User: The target is an anti-sigma factor antagonist from Candidatus Competibacteraceae: MDILEESRDGIVVVAPRGRIDCNTSAHLERKLLALLEPASRGLVIDFTGVDYISSAGLRVMLVLAKRLRGGRGALVLCQLNDLIQDVFKMSGFNKVMAIVATRAEALAKLP

The starting binder is a nanobody: DVQLVESGGGLVQPGGSLRLSCAASESISSEDIMAWYRQGPGEQRELVAVILEDGSTFYADSVKGRFTISRDNAKNMVYLLMSNLRPEDTAVYYCNRNGLDPWGQGTQVTVSS

Folding the sequences together gives this model.
């Protein structure tokens, strides 16, 4: 799984590509957890390249959301396609984390 | 297919307590998300509480401080302890692994004087 990252001024933007499933989620989780320290203002996950998310992927998002709630900064997800949005709506997890349409909106939500 | 069977519902007075149970037909993976949902009369099903494999929890704002989700992986059980119940908590309660599994029949909780 390719994972593109950009870091500037305590903001980290991560853009994974492909499927977030049981075969990829452990690697993605380790990468994202390692970015929590440099992401002192916040972490943005850009879903533009993501075409599928499983239960394992949803777990990773919840772990990150919990870790950031107890610390500094924020987690924002953006650029979810319709299928991914429906997965978050069906799980109800869109009610416990920040999801916005665009990367620009995600950056605007960071402190 | 994993079957999740809810139980422990009933009729209680406002301010009362109940403990709901969710029994899984198969072993719950230590990596599974487990959650409780509820659906009131004429309402859409809504998330109530989530528990992760490491014991981390999330709660809907309407139940924070009153409800506690827990899990016992050795017994393949998930629990919802409900305290200080209110009439608006009246609903059918369902457990699920994040809303992606087939729904069970649920267990009815009715809070009425």
């Amino acid at each position: 799984m390719d994972i593109l990252e950009e870091s500037r001024d305590g903001i980290v933007v991560v853009a994974p590509r492909g499927r977030i499933d049981c075969n990829t989620s452990a690697h993605l989780e380790r990468k994202l957890l390692a970015l929590l320290e440099p992401a002192s203002r916040g972490l943005v996950i850009d879903f533009t390249g993501v075409d599928y998310i499983s239960s394992a992927g949803l777990r990773v998002m919840l772990v990150l959301a919990k870790r950031l709630r107890g610390g500094r900064g924020a987690l924002v997800l953006c650029q979810l396609n319709d299928l991914i949005q429906d997965v978050f709506k069906m799980s109800g997890f869109n009610k416990v984390m920040a999801i916005v349409a665009t990367r620009a909106e995600a950056l605007a939500k960071l402190p | 297919d994993v079957q999740l069977v809810e139980s422990g519902g009933g009729l209680v007075q406002p301010g009362g307590s109940l403990r709901l149970s969710c029994a899984a037909s198969e072993s719950i993976s230590s990596e599974d998300i487990m959650a409780w949902y509820r659906q009131g009369p004429g309402e859409q099903r809504e998330l109530v509480a989530v528990i992760l494999e490491d014991g981390s929890t999330f709660y809907a704002d309407s139940v924070k401080g009153r409800f506690t989700i827990s899990r016992d992986n050795a017994k393949n059980m998930v629990y919802l302890l409900m305290s200080n119940l209110r009439p608006e908590d009246t609903a059918v309660y369902y457990c699920n692994r994040n809303g992606l599994d087939p729904w069970g029949q649920g267990t009815q909780v009715t809070v009425s004087s």

Where do they meet?

Reply: On a largely helical face of the target, where hydrophobic Leu58, Leu62, Phe93 and Val96 lie alongside positively charged Arg59, Lys66 and Arg69. The binder uses its three CDR loops and two framework residues, Tyr37 and Leu47. Numbering is sequential along each chain, not by an antibody scheme. All structures and binding effects here are computed, and none has been tested experimentally.

User: Say whether changing the binder's aspartate 32 to tyrosine raises binding.

Reply: It does, in the prediction. Asp32, in CDR1, has no lasting contact, whereas tyrosine rests against target Ala56 and Arg59. Covering that surface apparently outweighs losses elsewhere: binder Phe58 leaves target Arg69 and Val96, and binder Asn98 loses its hydrogen bond to target Ser55. This becomes the best design so far, and the base for further changes.

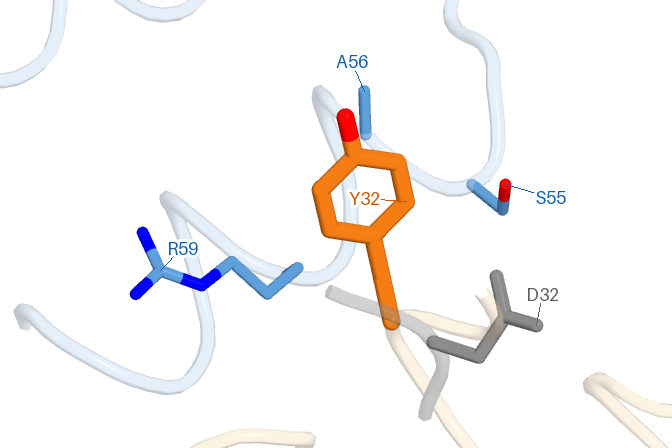
Aspartate 32 to tyrosine near target Ser55, Ala56 and Arg59, with the old side chain gray, the new one orange and target residues blue. Throughout, dashed lines are the polar contacts of just the one model drawn; the description keeps to bonds found in a majority of the models.

User: After glutamate 53 to tryptophan, does the binder bind more or less avidly?

Reply: Far less avidly, the prediction suggests. Glu53, in CDR2, forms a salt bridge with target Arg59. Tryptophan gives no reliable pose, probably because it trades that charge pairing for a bulky neutral ring.

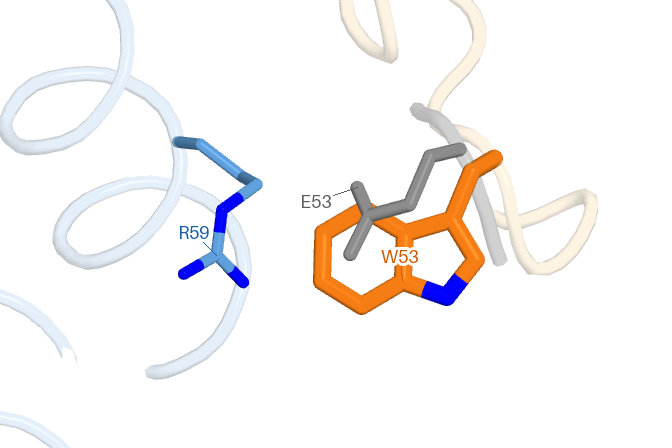
Glutamate 53 to tryptophan, with target Arg59.

User: My colleague thinks the aspartate 54 to tyrosine variant binds more poorly than the best design so far. Is that true?

Reply: Yes, the prediction agrees with your colleague. Both side chains only graze target Arg59, so the contacts don't explain it. A negative charge may help near that arginine even without a close pairing.

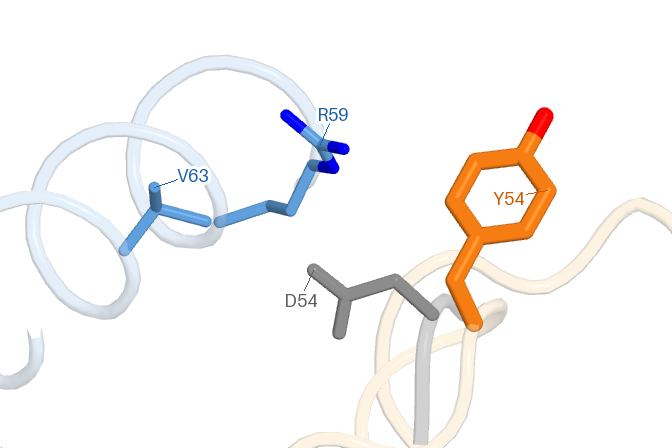
Aspartate 54 to tyrosine, with target Arg59 and Val63.

User: Does glycine 99 to serine undermine what the best design so far does well?

Reply: Yes, predicted binding falls. Gly99, in CDR3, just brushes target Met90 and Ser91, while serine hydrogen-bonds to their backbone. New hydrogen bonds need not be a net gain, since polar groups must shed water to form them.

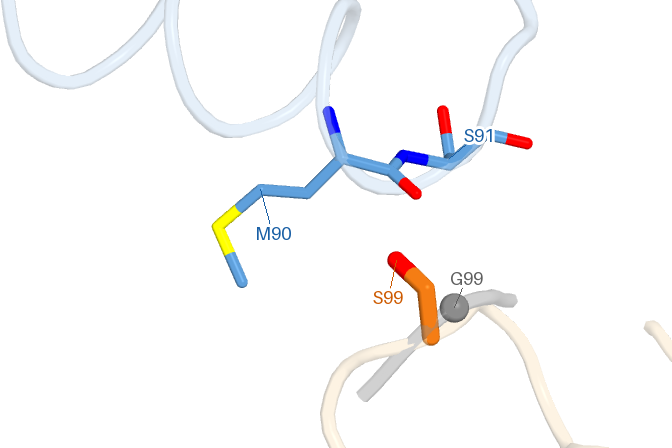
Glycine 99 to serine, with target Met90 and Ser91.

User: Weaker or stronger: the binder with leucine 52 to phenylalanine?

Reply: Much weaker, as modeled. Either side chain at this CDR2 position lies against target Arg59 and Leu62. Binder Phe58 regains target Val96, but binder Tyr32 loses target Arg59 and binder Asn98 loses target Phe93. The larger ring seems to unsettle the surrounding fit.

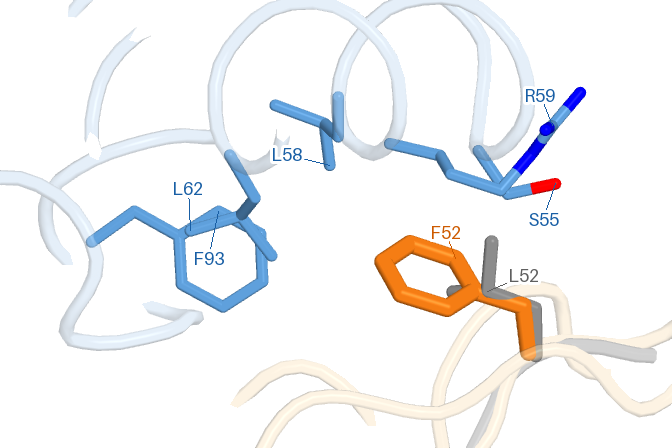
Leucine 52 to phenylalanine near target Arg59 and Leu62, with the old binder laid onto the new pose.

User: Say whether phenylalanine 58 to histidine raises binding.

Reply: It doesn't; it lowers predicted binding sharply. Binder Phe58, in CDR2, covers target Leu62 and Lys66, and with histidine the placement becomes uncertain. A smaller, polar ring is probably a poor partner for leucine and the hydrocarbon stretch of lysine.

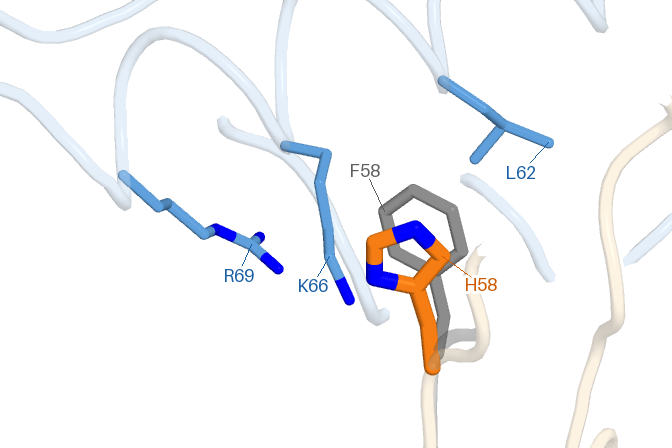
Phenylalanine 58 to histidine, laid onto the earlier pose near target Leu62, Lys66 and Arg69.

User: After methionine 34 to leucine, is binding more or less avid?

Reply: Apparently neither; predicted binding is about the same. Neither residue at this CDR1 position keeps contact with the target, and both are hydrophobic. Met34 stays.

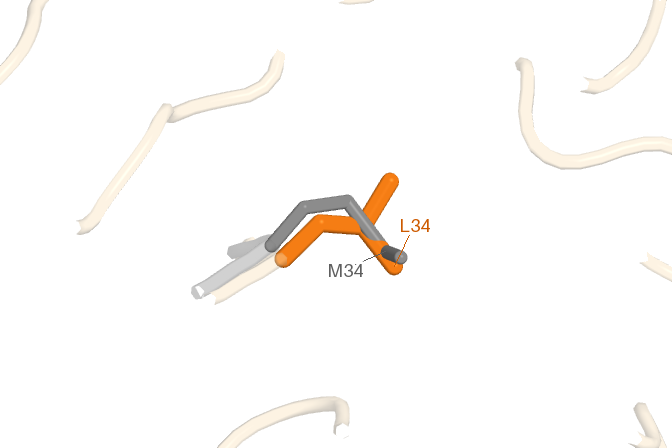
Methionine 34 to leucine, with no target residue close enough to draw.

User: My colleague expects aspartate 54 to valine to bind more poorly than the best design so far. Do you agree?

Reply: Yes, predicted binding is far poorer. Aspartate only skims target Arg59, yet valine leaves no dependable pose. As with tyrosine, the charge is gone, and a branched side chain may also suit this loop badly.

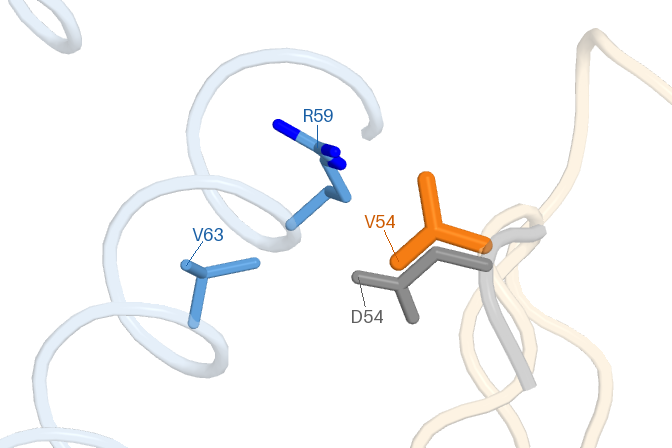
Aspartate 54 to valine, laid onto the earlier pose near target Arg59 and Val63.

User: Does glycine 99 to leucine undermine the best design so far?

Reply: Yes, it weakens modeled binding. Leucine reaches target Ser91 and Phe93, more than glycine does, but neighboring binder Asn98 shifts from target Phe93 to Ser55. Since serine also loses ground, this version of the loop may prefer glycine's flexibility or small size.

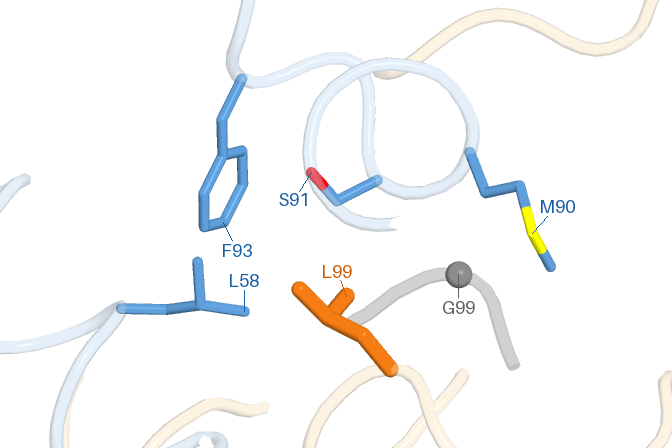
Glycine 99 to leucine, with target Leu58, Met90, Ser91 and Phe93.

User: Weaker or stronger: aspartate 54 to serine?

Reply: Far weaker in the prediction, with no trustworthy pose. Serine is small and polar, so bulk alone cannot explain the losses here. All three replacements remove the negative charge near target Arg59, which makes charge the likeliest common cause.

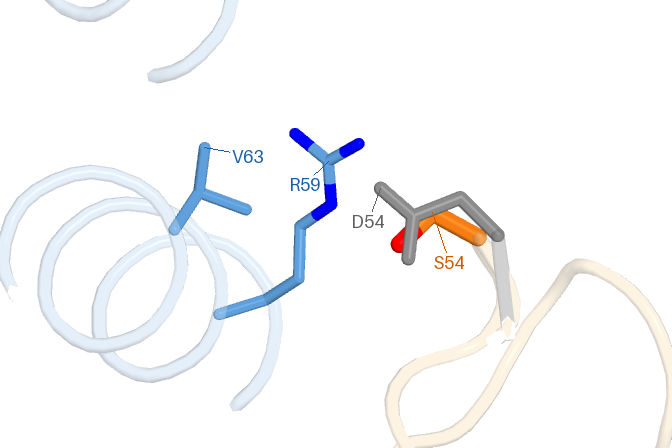
Aspartate 54 to serine, laid onto the earlier pose near target Arg59 and Val63.

User: Say whether isoleucine 33 to aspartate raises binding.

Reply: It doesn't; predicted binding drops steeply. Ile33, in CDR1, nestles against target Leu58, Arg59 and Phe93, and aspartate yields no convincing pose. Despite the nearby arginine, burying a charge against leucine and phenylalanine is probably too costly.

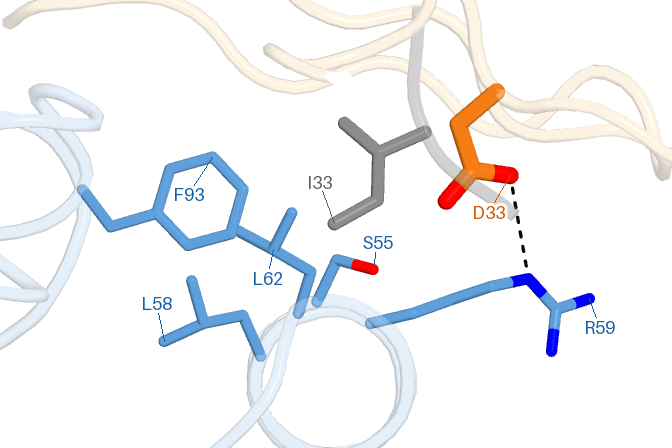
Isoleucine 33 to aspartate, with target Leu58, Arg59, Leu62 and Phe93.

User: After isoleucine 33 to threonine, valine 50 to asparagine, asparagine 98 to tyrosine and glycine 99 to glutamine together, is binding more or less avid?

Reply: Much less avid, by the prediction, and the pose is unresolved. Binder Ile33, Val50 and Asn98 all touch target Phe93 beforehand. Making the first two polar and the third bulky plausibly spoils that packing, but no single change can be blamed.

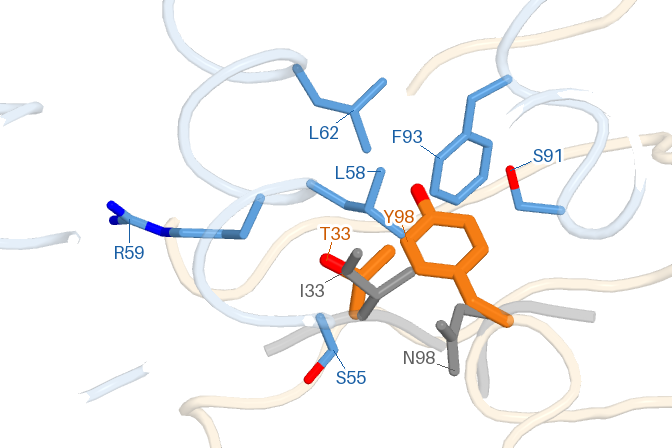
Asparagine 98 to tyrosine and isoleucine 33 to threonine, laid onto the earlier pose near target Leu58, Arg59 and Phe93.

User: Now take tyrosine 32 to lysine, isoleucine 33 to leucine, tyrosine 59 to leucine and glycine 99 to proline. Is my colleague right that this binds more poorly than the best design so far?

Reply: Yes, far more poorly, as computed. Binder Lys32 keeps tyrosine's contacts but brings a positive charge to target Arg59. Binder Leu33 loses target Leu58, and binder Leu59 lacks tyrosine's faint touch on target Val96. Binder Pro99 meets target Met90 and Ser91, and binder Leu100 gains target Val87, yet contacts between binder Leu52 and target Leu62, and binder Asn98 and target Phe93, disappear. Repulsion and looser packing may both contribute.

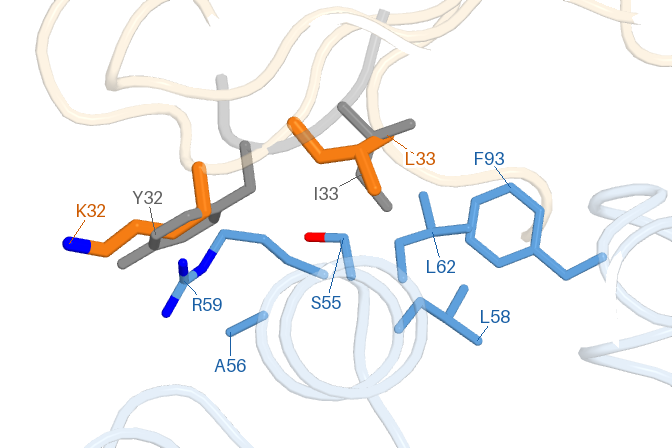
Isoleucine 33 to leucine and tyrosine 32 to lysine, with target Ala56, Leu58, Arg59 and Phe93.

User: Does leucine 52 to asparagine undermine the best design so far?

Reply: Yes, severely in the prediction. Leucine's packing against target Arg59 and Leu62 gives way to an uncertain pose. Asparagine is similar in size but polar, so with the phenylalanine result, this suggests the spot needs a medium-sized hydrophobic group.

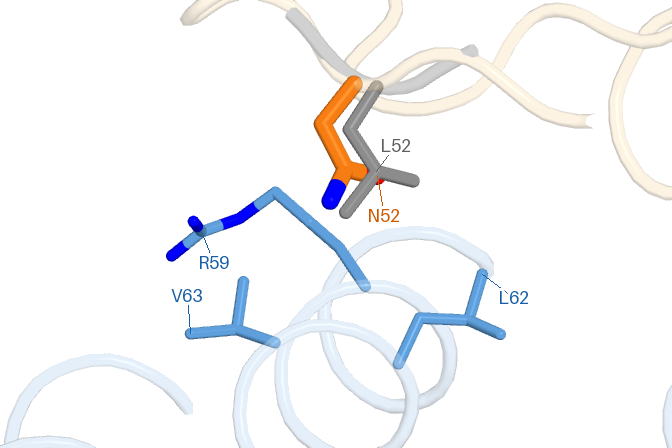
Leucine 52 to asparagine, with target Arg59, Leu62 and Val63.

User: Weaker or stronger: isoleucine 33 to phenylalanine, leucine 52 to isoleucine, threonine 57 to proline and glycine 99 to leucine together?

Reply: Stronger, as modeled. Binder Phe33 keeps isoleucine's contacts and adds target Ser55, while binder Ile52 holds target Leu62 but releases Arg59. With proline, the backbone hydrogen bond from binder position 57 moves from target Lys66 to Arg69. Target Lys66 gains a salt bridge with binder Asp54 and a hydrogen bond with binder Ser56. Binder Leu99 rests on target Ser91, and binder Leu47 reaches target Val96, though binder Asn98 loses target Phe93.

No one change can take the credit, and Leu99 is unfavorable alone, so context may matter. All four carry forward in the best design so far.

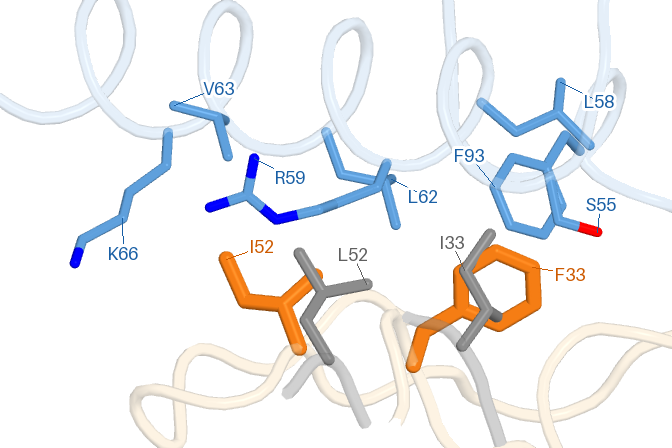
Isoleucine 33 to phenylalanine and leucine 52 to isoleucine, with target Ser55, Leu58, Arg59, Leu62 and Phe93.

User: Say whether leucine 99 to serine raises binding.

Reply: It doesn't; it lowers predicted binding. Packing against target Ser91 is exchanged for a hydrogen bond to the backbone of target Met90. Once again, serine's bonding here seems not to repay its cost.

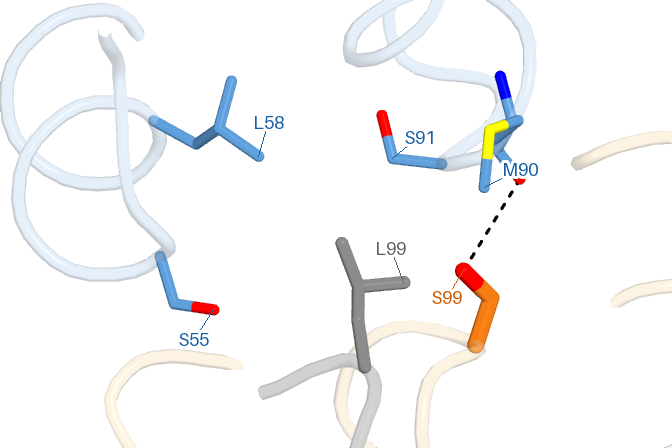
Leucine 99 to serine, with target Met90 and Ser91.

User: After tyrosine 32 to serine, phenylalanine 33 to isoleucine, serine 56 to threonine and tyrosine 59 to arginine, is binding more or less avid?

Reply: Less avid, the prediction suggests. Binder Ser32 loses target Ser55 and Ala56, and binder Ile33 loses target Ser55 and Leu58. Binder Thr56 preserves the hydrogen bond to target Lys66, and binder position 59 stays peripheral. Shrinking the two CDR1 rings is a plausible cause, though it isn't isolated.

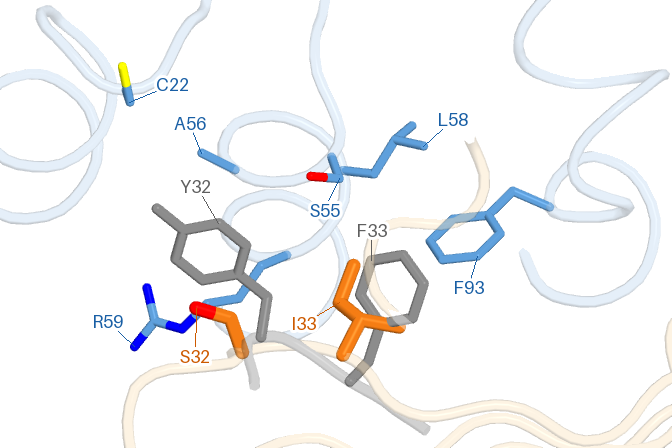
Phenylalanine 33 to isoleucine and tyrosine 32 to serine, with target Ser55, Ala56, Leu58, Arg59 and Phe93.

User: My colleague thinks serine 30 to glycine binds more poorly than the best design so far. Is that so?

Reply: No, it is predicted to bind more strongly. Neither residue holds a target contact, but glycine may let CDR1 settle differently. Binder Tyr32 leaves target Ser55, Ala56 and Arg59, while binder Glu31 takes up Arg59. Binder Phe33 gains target Leu62, and binder Ile52 gains target Val63. The change is kept.

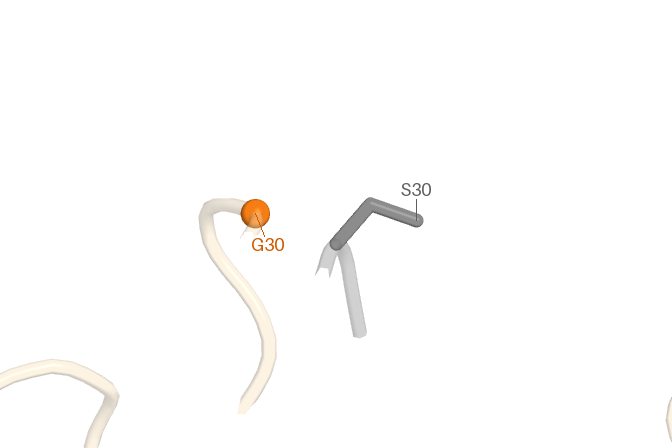
Serine 30 to glycine, with no target residue close enough to draw.

User: Which design is best overall?

Reply: That one, which carries Gly30, Tyr32, Phe33, Ile52, Pro57 and Leu99. It has a confidently modeled interface and is predicted to bind far better than the start.

Its sequence is: DVQLVESGGGLVQPGGSLRLSCAASESISGEYFMAWYRQGPGEQRELVAVIIEDGSPFYADSVKGRFTISRDNAKNMVYLLMSNLRPEDTAVYYCNRNLLDPWGQGTQVTVSS

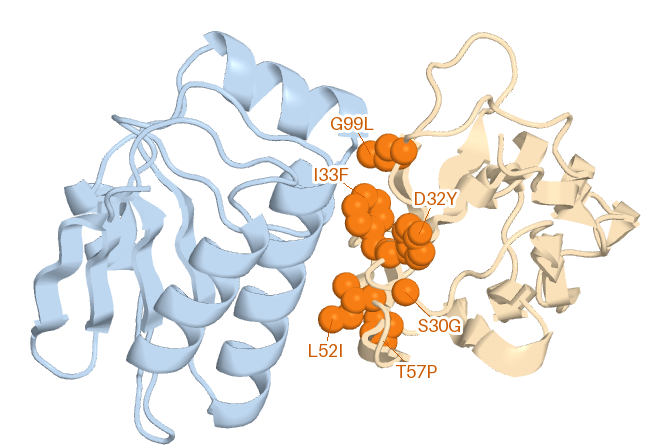
The final complex, with the target pale blue, the binder pale orange and side chains that differ from the start as orange spheres.

User: What does this target want from a binder?

Reply: The predictions favor a hydrophobic center with acidic residues beside it. On the binder, that means a large nonpolar side chain at 33 against target Leu62 and Phe93, a medium aliphatic one at 52 against target Leu62 and Val63, and phenylalanine at 58 spanning target Leu62 to Val96. Binder Glu53 and Glu31 pair with target Arg59, although Glu31 also sits near the like charge of target Glu29, and binder Asp54 pairs with target Lys66.

Binder Tyr37 and Leu47, never varied, cover target Ser91 to Phe93, and glycine is favored at binder position 30. The predictions argue against polar replacements at binder positions 33, 52 and 58, phenylalanine at 52, and removing the charge at 53 or 54. At 99 they disfavor serine despite its hydrogen bonds, and leucine appears in an improved design only alongside other changes.